# Designing a minibinder against Legionella Lade_1434

The target is the UPF0125 protein Lade_1434 from Legionella.

Target sequence: MLQVEVIYISQDQRIFHKKLTCPVESTVREVIILSGLYNRHPETKEFAVGIFSKPANLDDPVKQGDRIEVYRPLLIDPKESRRQRAKKKTSVGLSR

Starting binder sequence: GEESEEERRFRRFVALKQAIRSALVYQPLSREERRRMEPLREEAEELVRDGYGEARYRRLLGRFEREFPDLYRAFQRQEREGAALARRAQ

A model of the two together, with the target as the first chain:
């Protein structure tokens, strides 16, 4: 069994901070589900995740002591269906 | 419910770390901006994990403001709006 934690701060400043145990080879997704975060804060299903402030994927395995983090977007770019994500993705990189 | 002093301190530290990570994930930062942000990310992780204290928090906050003033102002605005939402939800 691994000891891990999940942390998230919602828009209204509530902190979700859960410490839990999970089976060896559990994924980030499985730990988040086990923590109850998706039920308490359904919006988090759409957000990026990380481990110790580094990028992670939902299917990545967790390790002993990992802190899984879920990142709420800054409101500089409101949630609107615009083409900006595709344009920014295309312009990202070394095109100086 | 009222938050304890320790809980308020922890939330502030995590909120600052989240803002830095959110900028790296969601904002269209140039390669140079990403490079300048990386030391802030490392300090934020250390602040939350190992050695938090008010002085380290204030130094990191000041570096964020100095290096990325527009993102810092967005972070502060979100914190103010979030506090207002928290009051209404009670």

All structures here are computer models, and every effect on binding is predicted from their interfaces rather than measured.

## Serine in place of Arg11, tyrosine in place of Arg21 and Gln78

Problem: On the binder's first helix, Arg11 rests against target Gln13, while Arg21 touches target Ser53, Pro55 and Tyr71 and hydrogen-bonds to the Ser53 backbone. Gln78, on the fourth helix, meets target Leu74. Would these three substitutions be a gain or a loss for binding?

Solution: A predicted loss, so the starting design remains the running best. Tyr78 adds contact with target Arg72, but Ser11 only grazes the target, and Tyr21 gives up Pro55 and the hydrogen bond. Those losses may outweigh the addition, though no single substitution can be blamed.

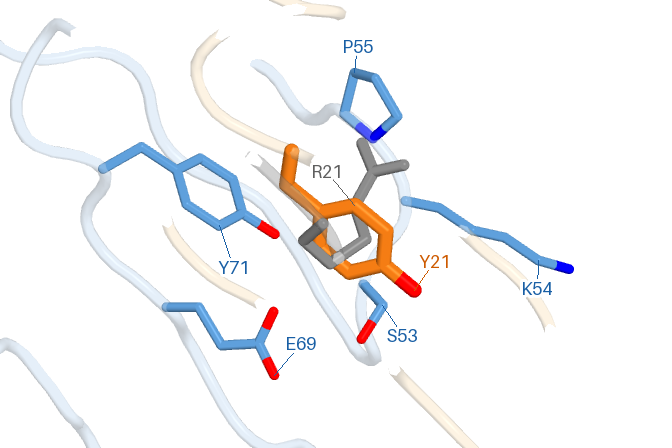
Tyrosine in place of Arg21 near target Ser53, Pro55 and Tyr71, with the old side chain gray, the new one orange and target residues blue. Here and below, any dashes link polar atoms that lie close in one sampled model; the text goes by what most predictions agree on, which may be fewer bonds.

## Glutamate in place of Tyr26

Problem: Binder Tyr26, on the first helix, lies against target Tyr71 and Pro73 and hydrogen-bonds to the backbone of Ala48 and Tyr71. Is glutamate here bad news for binding?

Solution: Yes, predicted binding suffers badly, and Tyr26 stays. The variant cannot be placed reliably on the target, so its contacts are unknown. A shorter, charged side chain probably cannot reproduce the ring's packing or the hydroxyl's reach.

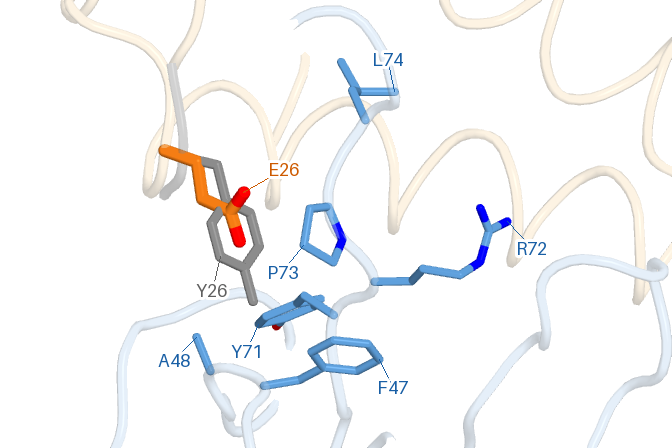
Glutamate in place of Tyr26, laid onto the earlier design's pose, near target Ala48, Tyr71 and Pro73.

## Glutamate in place of Arg11, leucine in place of Lys17, alanine in place of Pro28

Problem: On the binder's first helix, Arg11 touches target Gln13, and Lys17 forms a salt bridge with target Glu69 near the like-charged Arg67. Binder Pro28, in a loop, makes no lasting contact. Tighter or looser binding after all three substitutions?

Solution: Looser, by prediction, and none is kept. Glu11 only brushes Gln13, and neither Leu17 nor Ala28 holds a contact. The binder shifts, taking its Phe10 and Val14 off target Ile7. The lost salt bridge and packing may both contribute.

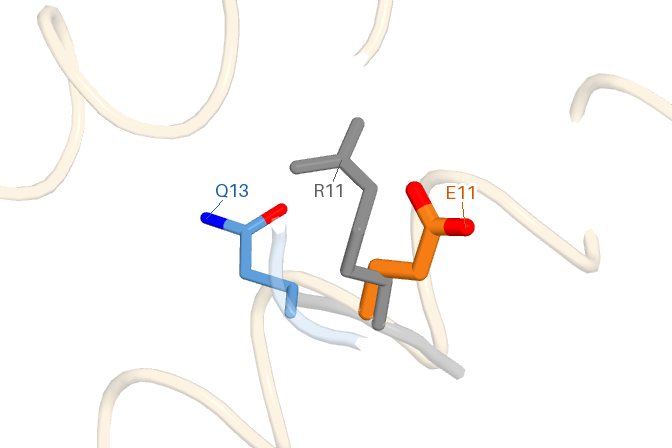
Glutamate in place of Arg11 near target Gln13, with the old binder laid onto the new pose.

## Isoleucine in place of Val14, methionine in place of Glu45, asparagine in place of Ala86

Problem: Binder Val14, on the first helix, covers target Ile7 and Ile9. Glu45, on the second, touches target Phe52, hydrogen-bonds to Ser53 and pairs with Arg67, close to the like-charged Glu69. Ala86, on the fourth, skims target Asp12. Do these substitutions leave binding better or worse than in the running best?

Solution: Worse in the model, so all are dropped. Ile14 keeps valine's contacts and Asn86 hydrogen-bonds to the Asp12 backbone, but Met45 scarcely reaches the target, and binder Phe10 leaves Ile7. Losing glutamate's polar interactions is one plausible cause.

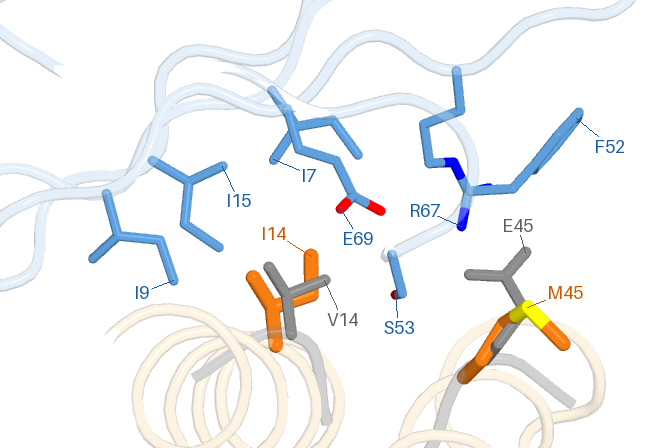
Methionine in place of Glu45 and isoleucine in place of Val14, with target Ile7, Ile9, Phe52, Ser53 and Arg67.

## Alanine in place of Gln18

Problem: Binder Gln18, on the first helix, leans on target Tyr71. Does alanine here improve binding, or is it a liability?

Solution: It is a predicted liability, and Gln18 stays. Ala18 hardly reaches Tyr71, and binder Phe10 loses target Ile7. A methyl group is probably too short to cover the aromatic ring.

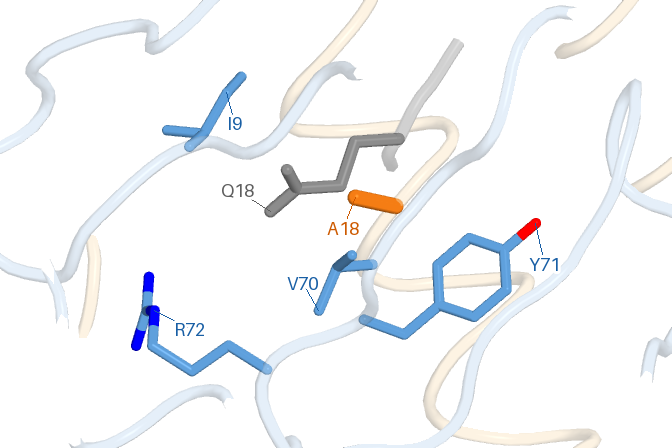
Alanine in place of Gln18, with target Ile9, Val70, Tyr71 and Arg72.

## Glutamine in place of Arg11, lysine in place of Ala15, aspartate in place of Glu45

Problem: On the binder's first helix, Arg11 meets target Gln13 and Ala15 grazes target Ile9. On the second, Glu45 engages target Phe52, Ser53 and Arg67. Would these substitutions be a gain or a loss for binding?

Solution: A predicted gain, and this variant becomes the running best. Lys15 lies along target Ile9, Gln13 and Ile15 and hydrogen-bonds to the Gln13 backbone. Gln11 also touches Ile15, while Asp45 retains only faint contact. Lysine's reach onto the target's strands may drive the gain, but this variant alone cannot establish that.

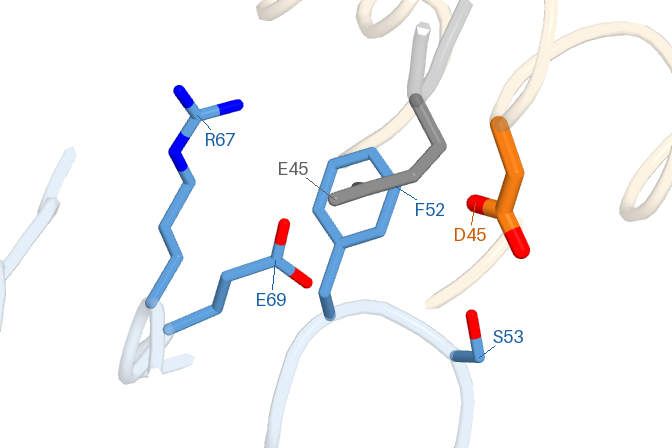
Aspartate in place of Glu45, with target Phe52, Ser53, Arg67 and Glu69.

## Phenylalanine in place of Ser22

Problem: Binder Ser22, on the first helix, hydrogen-bonds to the backbone of a target loop at Arg72 and Leu74. Does phenylalanine here spell bad news for binding?

Solution: Yes, computed binding falls sharply, and Ser22 stays. No trustworthy arrangement of the complex emerges. Phenylalanine lacks the hydroxyl for those bonds, and its ring probably cannot fit so close to the loop.

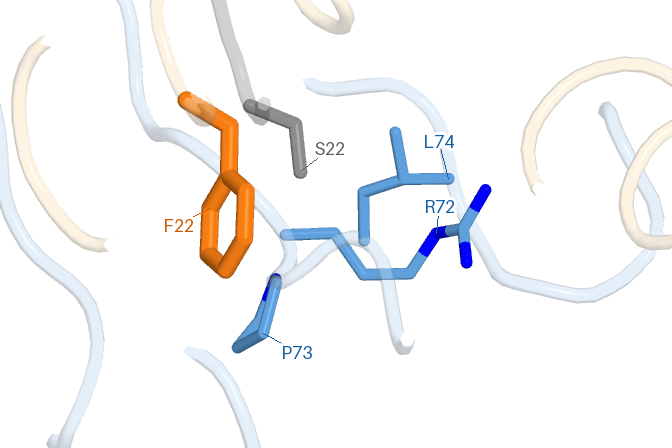
Phenylalanine in place of Ser22, with target Arg72, Pro73 and Leu74.

## Glycine in place of Lys15

Problem: Binder Lys15, on the first helix, spans target Ile9, Gln13 and Ile15 and bonds to the Gln13 backbone. Tighter or looser binding with glycine here?

Solution: Far looser, the model predicts, so lysine is retained. Gly15 has only a glancing contact with Ile9. The missing side chain is the likely cause, although glycine can also destabilize a helix.

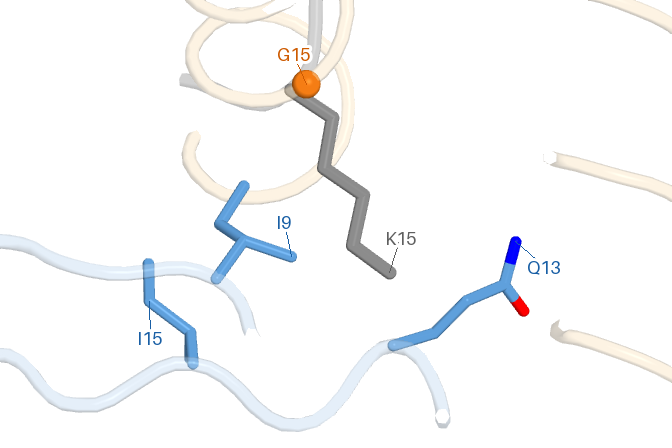
Glycine in place of Lys15, with target Ile9, Gln13 and Ile15.

## Alanine in place of Lys15

Problem: The same binder lysine, lying across target Ile9, Gln13 and Ile15, now reverts to the original alanine. Is binding better or worse than in the running best?

Solution: Far worse, by prediction, and Lys15 again stays. Ala15 just brushes Ile9. Since alanine suits helices well, both losses point to the absent lysine side chain more than to helix stability. This reversion also isolates Lys15 as an important member of the trio carried forward.

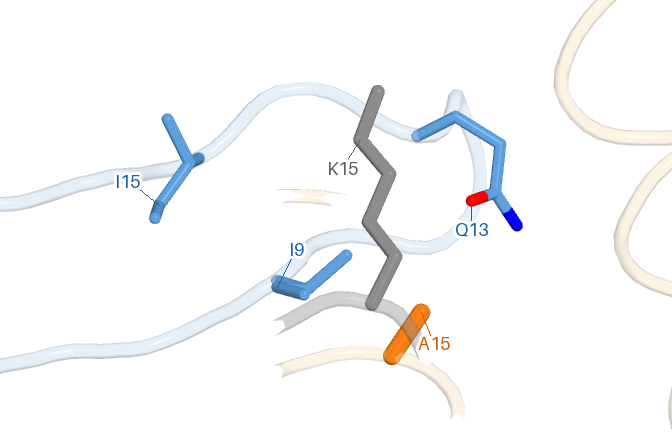
Alanine in place of Lys15, with target Ile9, Gln13 and Ile15.

## Valine in place of Ala74

Problem: Binder Ala74, on the fourth helix, nestles against target loop residues Leu74 and Ile76. Does valine here improve binding, or is it a liability?

Solution: It is a liability in the model and is dropped. Val74 keeps both contacts and adds target Leu75, so the contacts do not explain the loss. Its branched side chain may crowd the loop or suit the helix less well.

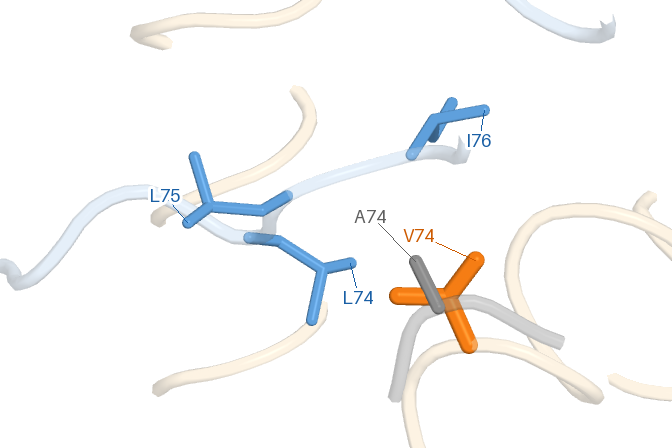
Valine in place of binder Ala74, with target Leu74, Leu75 and Ile76.

## Methionine in place of Glu79

Problem: In the running best, Glu79 on the fourth helix only skims target Gln13. Would methionine here be a gain or a loss for binding?

Solution: Neither one, as computed, and Glu79 stays. Met79 settles against Gln13, but contact with this polar side chain apparently adds little.

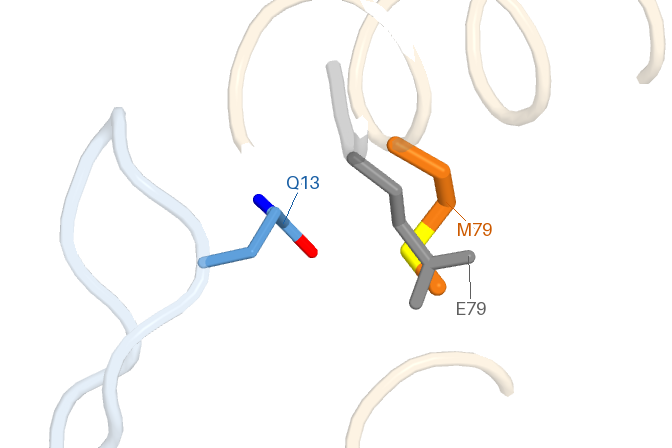
Methionine in place of Glu79, with target Gln13.

## Aspartate in place of Glu33

Problem: Binder Glu33, on the second helix, has no persistent contact with the target. Is aspartate here bad news for binding?

Solution: No, the predicted news is neutral, and the running best is unchanged. Asp33 is equally uninvolved and carries the same charge, which probably explains the tie.

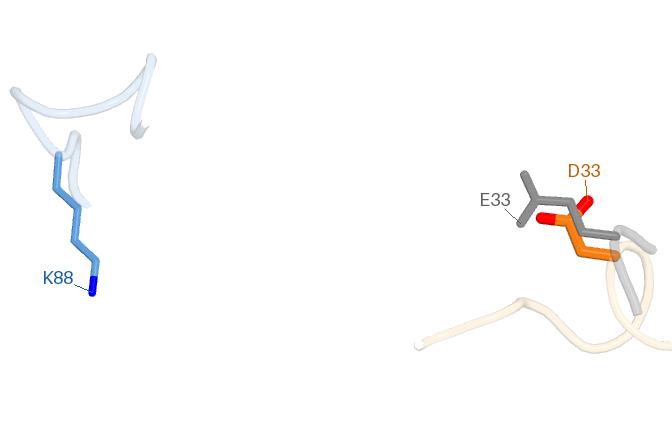
Aspartate in place of Glu33, with target Lys88.

## Phenylalanine in place of Ala86

Problem: Binder Ala86, late in the fourth helix, grazes target Asp12. Tighter or looser binding with phenylalanine here?

Solution: Neither, really: modelled binding is about level, and Ala86 stays. Phe86 rests on target Arg14, a contact that may be too peripheral to matter.

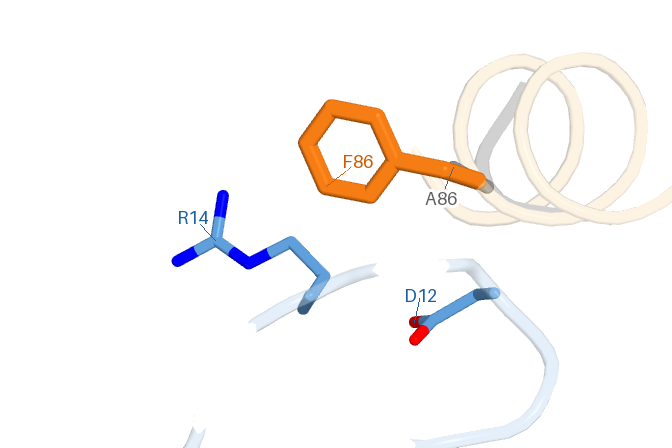
Phenylalanine in place of Ala86, with target Asp12 and Arg14.

## Asparagine in place of Val14

Problem: Binder Val14, on the first helix, sits on target Ile7, Ile9 and Ile15. Does asparagine here leave binding better or worse than in the running best?

Solution: Worse, by prediction, so valine is kept. Asn14 retains only a light touch on Ile9. A polar amide probably gives up favorable contact with water and finds no bonding partner among these isoleucine side chains.

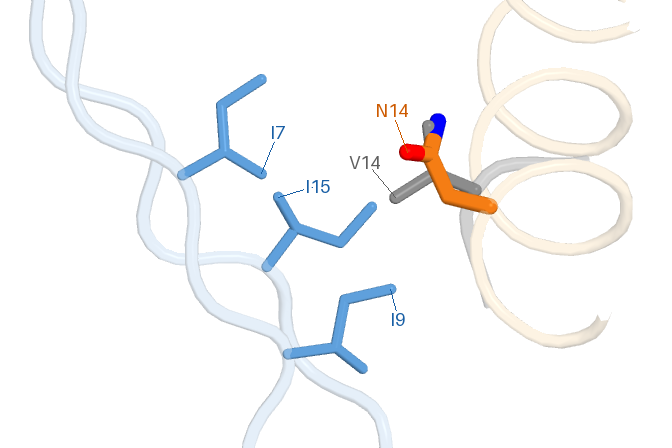
Asparagine in place of Val14, with target Ile7, Ile9 and Ile15.

## Tyrosine in place of Ala74

Problem: Return to binder Ala74, on the fourth helix against target Leu74 and Ile76. Does tyrosine here improve binding, or is it a liability?

Solution: It is a severe predicted liability, and alanine stays. Tyr74 trades target Ile76 for Leu75, and binder Gln78 loses target Leu74. With valine costly and tyrosine much more so, space here appears limited.

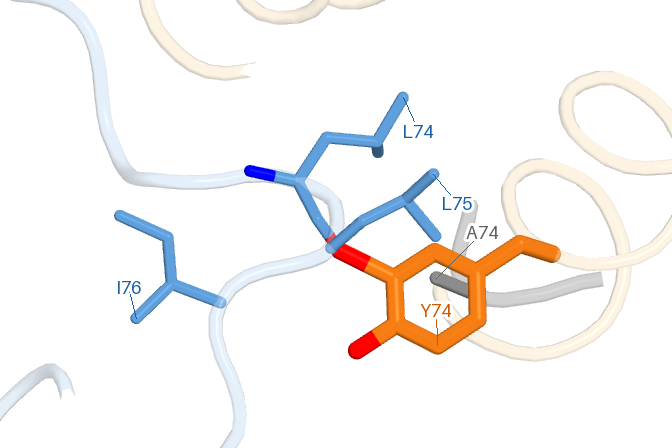
Tyrosine in place of binder Ala74, with target Leu74, Leu75 and Ile76.

## Asparagine in place of Lys17, serine in place of Leu85, leucine in place of Ala86

Problem: Binder Lys17, on the first helix, pairs with target Glu69. On the fourth, Leu85 covers target Gln11 and Asp12, and Ala86 brushes that aspartate. Would these substitutions be a gain or a loss for binding?

Solution: A computed loss, and none is carried forward. Asn17 hydrogen-bonds to target Ser53 and Leu86 meets target Arg14. However, the salt bridge disappears, Ser85 hardly reaches Asp12, and binder Phe10 leaves target His17. Any of these could contribute.

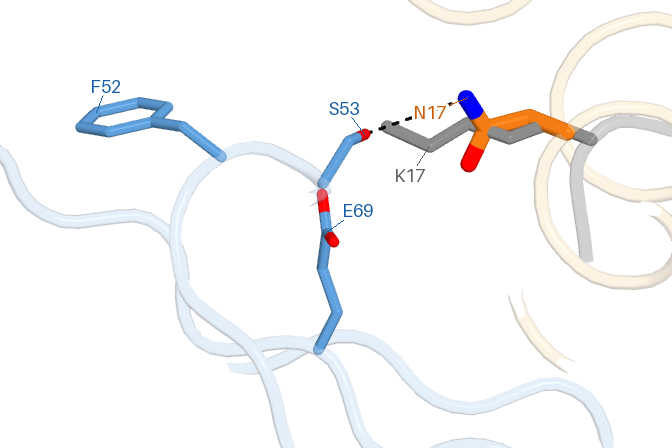
Asparagine in place of Lys17, with target Phe52, Ser53 and Glu69.

## Methionine in place of Arg21

Problem: Binder Arg21, on the first helix, now touches target Ser53 and Tyr71 and hydrogen-bonds to the tyrosine. Is methionine here bad news for binding?

Solution: No, good news: predicted binding rises, and this variant becomes the running best. Met21 fits against target Ser53, Lys54, Pro55 and Tyr71. Binder Gln18 and Arg41 gain hydrogen bonds to the target backbone, though Val14 loses target Ile9. A flexible, uncharged chain probably suits the proline and tyrosine rings while removing a positive charge near Lys54.

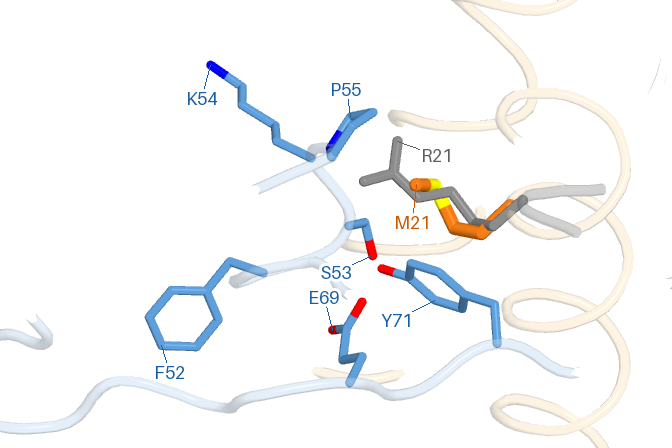
Methionine in place of Arg21, with target Ser53, Lys54, Pro55 and Tyr71.

## Glutamine in place of Lys17

Problem: Binder Lys17, on the first helix, touches target Ser53 and forms its salt bridge with Glu69. Tighter or looser binding with glutamine here?

Solution: Tighter in the model, making this the running best. Gln17 hydrogen-bonds to both Ser53 and Glu69, although binder Gln18 loses its bond to the backbone of target Val70. Bridging two polar partners may be worth more than the salt bridge. The shorter asparagine, tried alongside other substitutions, bonds only to Ser53.

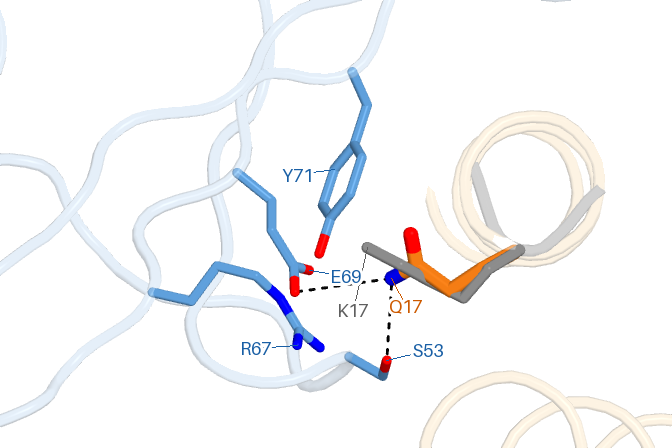
Glutamine in place of Lys17, with target Ser53, Arg67, Glu69 and Tyr71.

## Methionine in place of Phe75

Problem: Binder Phe75, on the fourth helix, lightly touches target Leu74. Does methionine here leave binding better or worse than in the running best?

Solution: Neither; predicted binding looks about equal, and Phe75 stays. Met75 makes the same faint contact. Elsewhere, binder Val14 regains target Ile9, while Lys15 loses target Ile15 and its bond to the Gln13 backbone. These changes may offset one another.

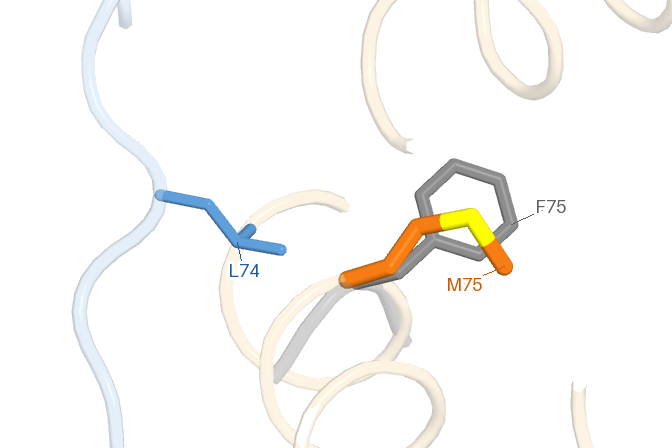
Methionine in place of Phe75, with target Leu74.

## The final design and what this target favors

The overall best carries glutamine in place of Arg11, lysine in place of Ala15, glutamine in place of Lys17, methionine in place of Arg21 and aspartate in place of Glu45. Its interface is modelled with confidence, and it is predicted to bind far better than the starting design.

Final sequence: GEESEEERRFQRFVKLQQAIMSALVYQPLSREERRRMEPLREEADELVRDGYGEARYRRLLGRFEREFPDLYRAFQRQEREGAALARRAQ

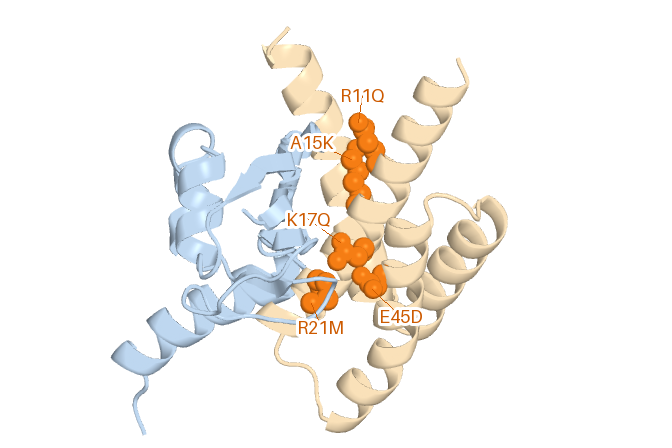
The whole final complex, with the target pale blue, the binder pale orange and side chains that differ from the start as orange spheres.

The predictions favor an interface carried by the binder's first helix. Facing the target's strand isoleucines, they prefer a nonpolar residue such as valine at binder position 14, and at 15 the long chain and bonding tip of lysine. Glutamine at 17 links target Ser53 and Glu69, glutamine at 18 reaches target Tyr71, and flexible, nonpolar methionine at 21 covers target Pro55 and Tyr71. Binder Ser22 and Tyr26 hold the target's backbone through hydrogen bonds, one with a small side chain and the other with a long aromatic one.

On the second helix, an acid at 45 can pair with target Arg67, as Asp45 does in the final model, though its contribution is never isolated. On the fourth, the predictions favor small alanine at 74 and are largely indifferent to the single substitutions tried at 75, 79 and 86.

They argue most strongly against bulky rings at binder positions 22 and 74, glutamate at 26, and glycine or alanine at 15. They also disfavor a polar amide at 14, alanine at 18 and even the modest extra bulk of valine at 74.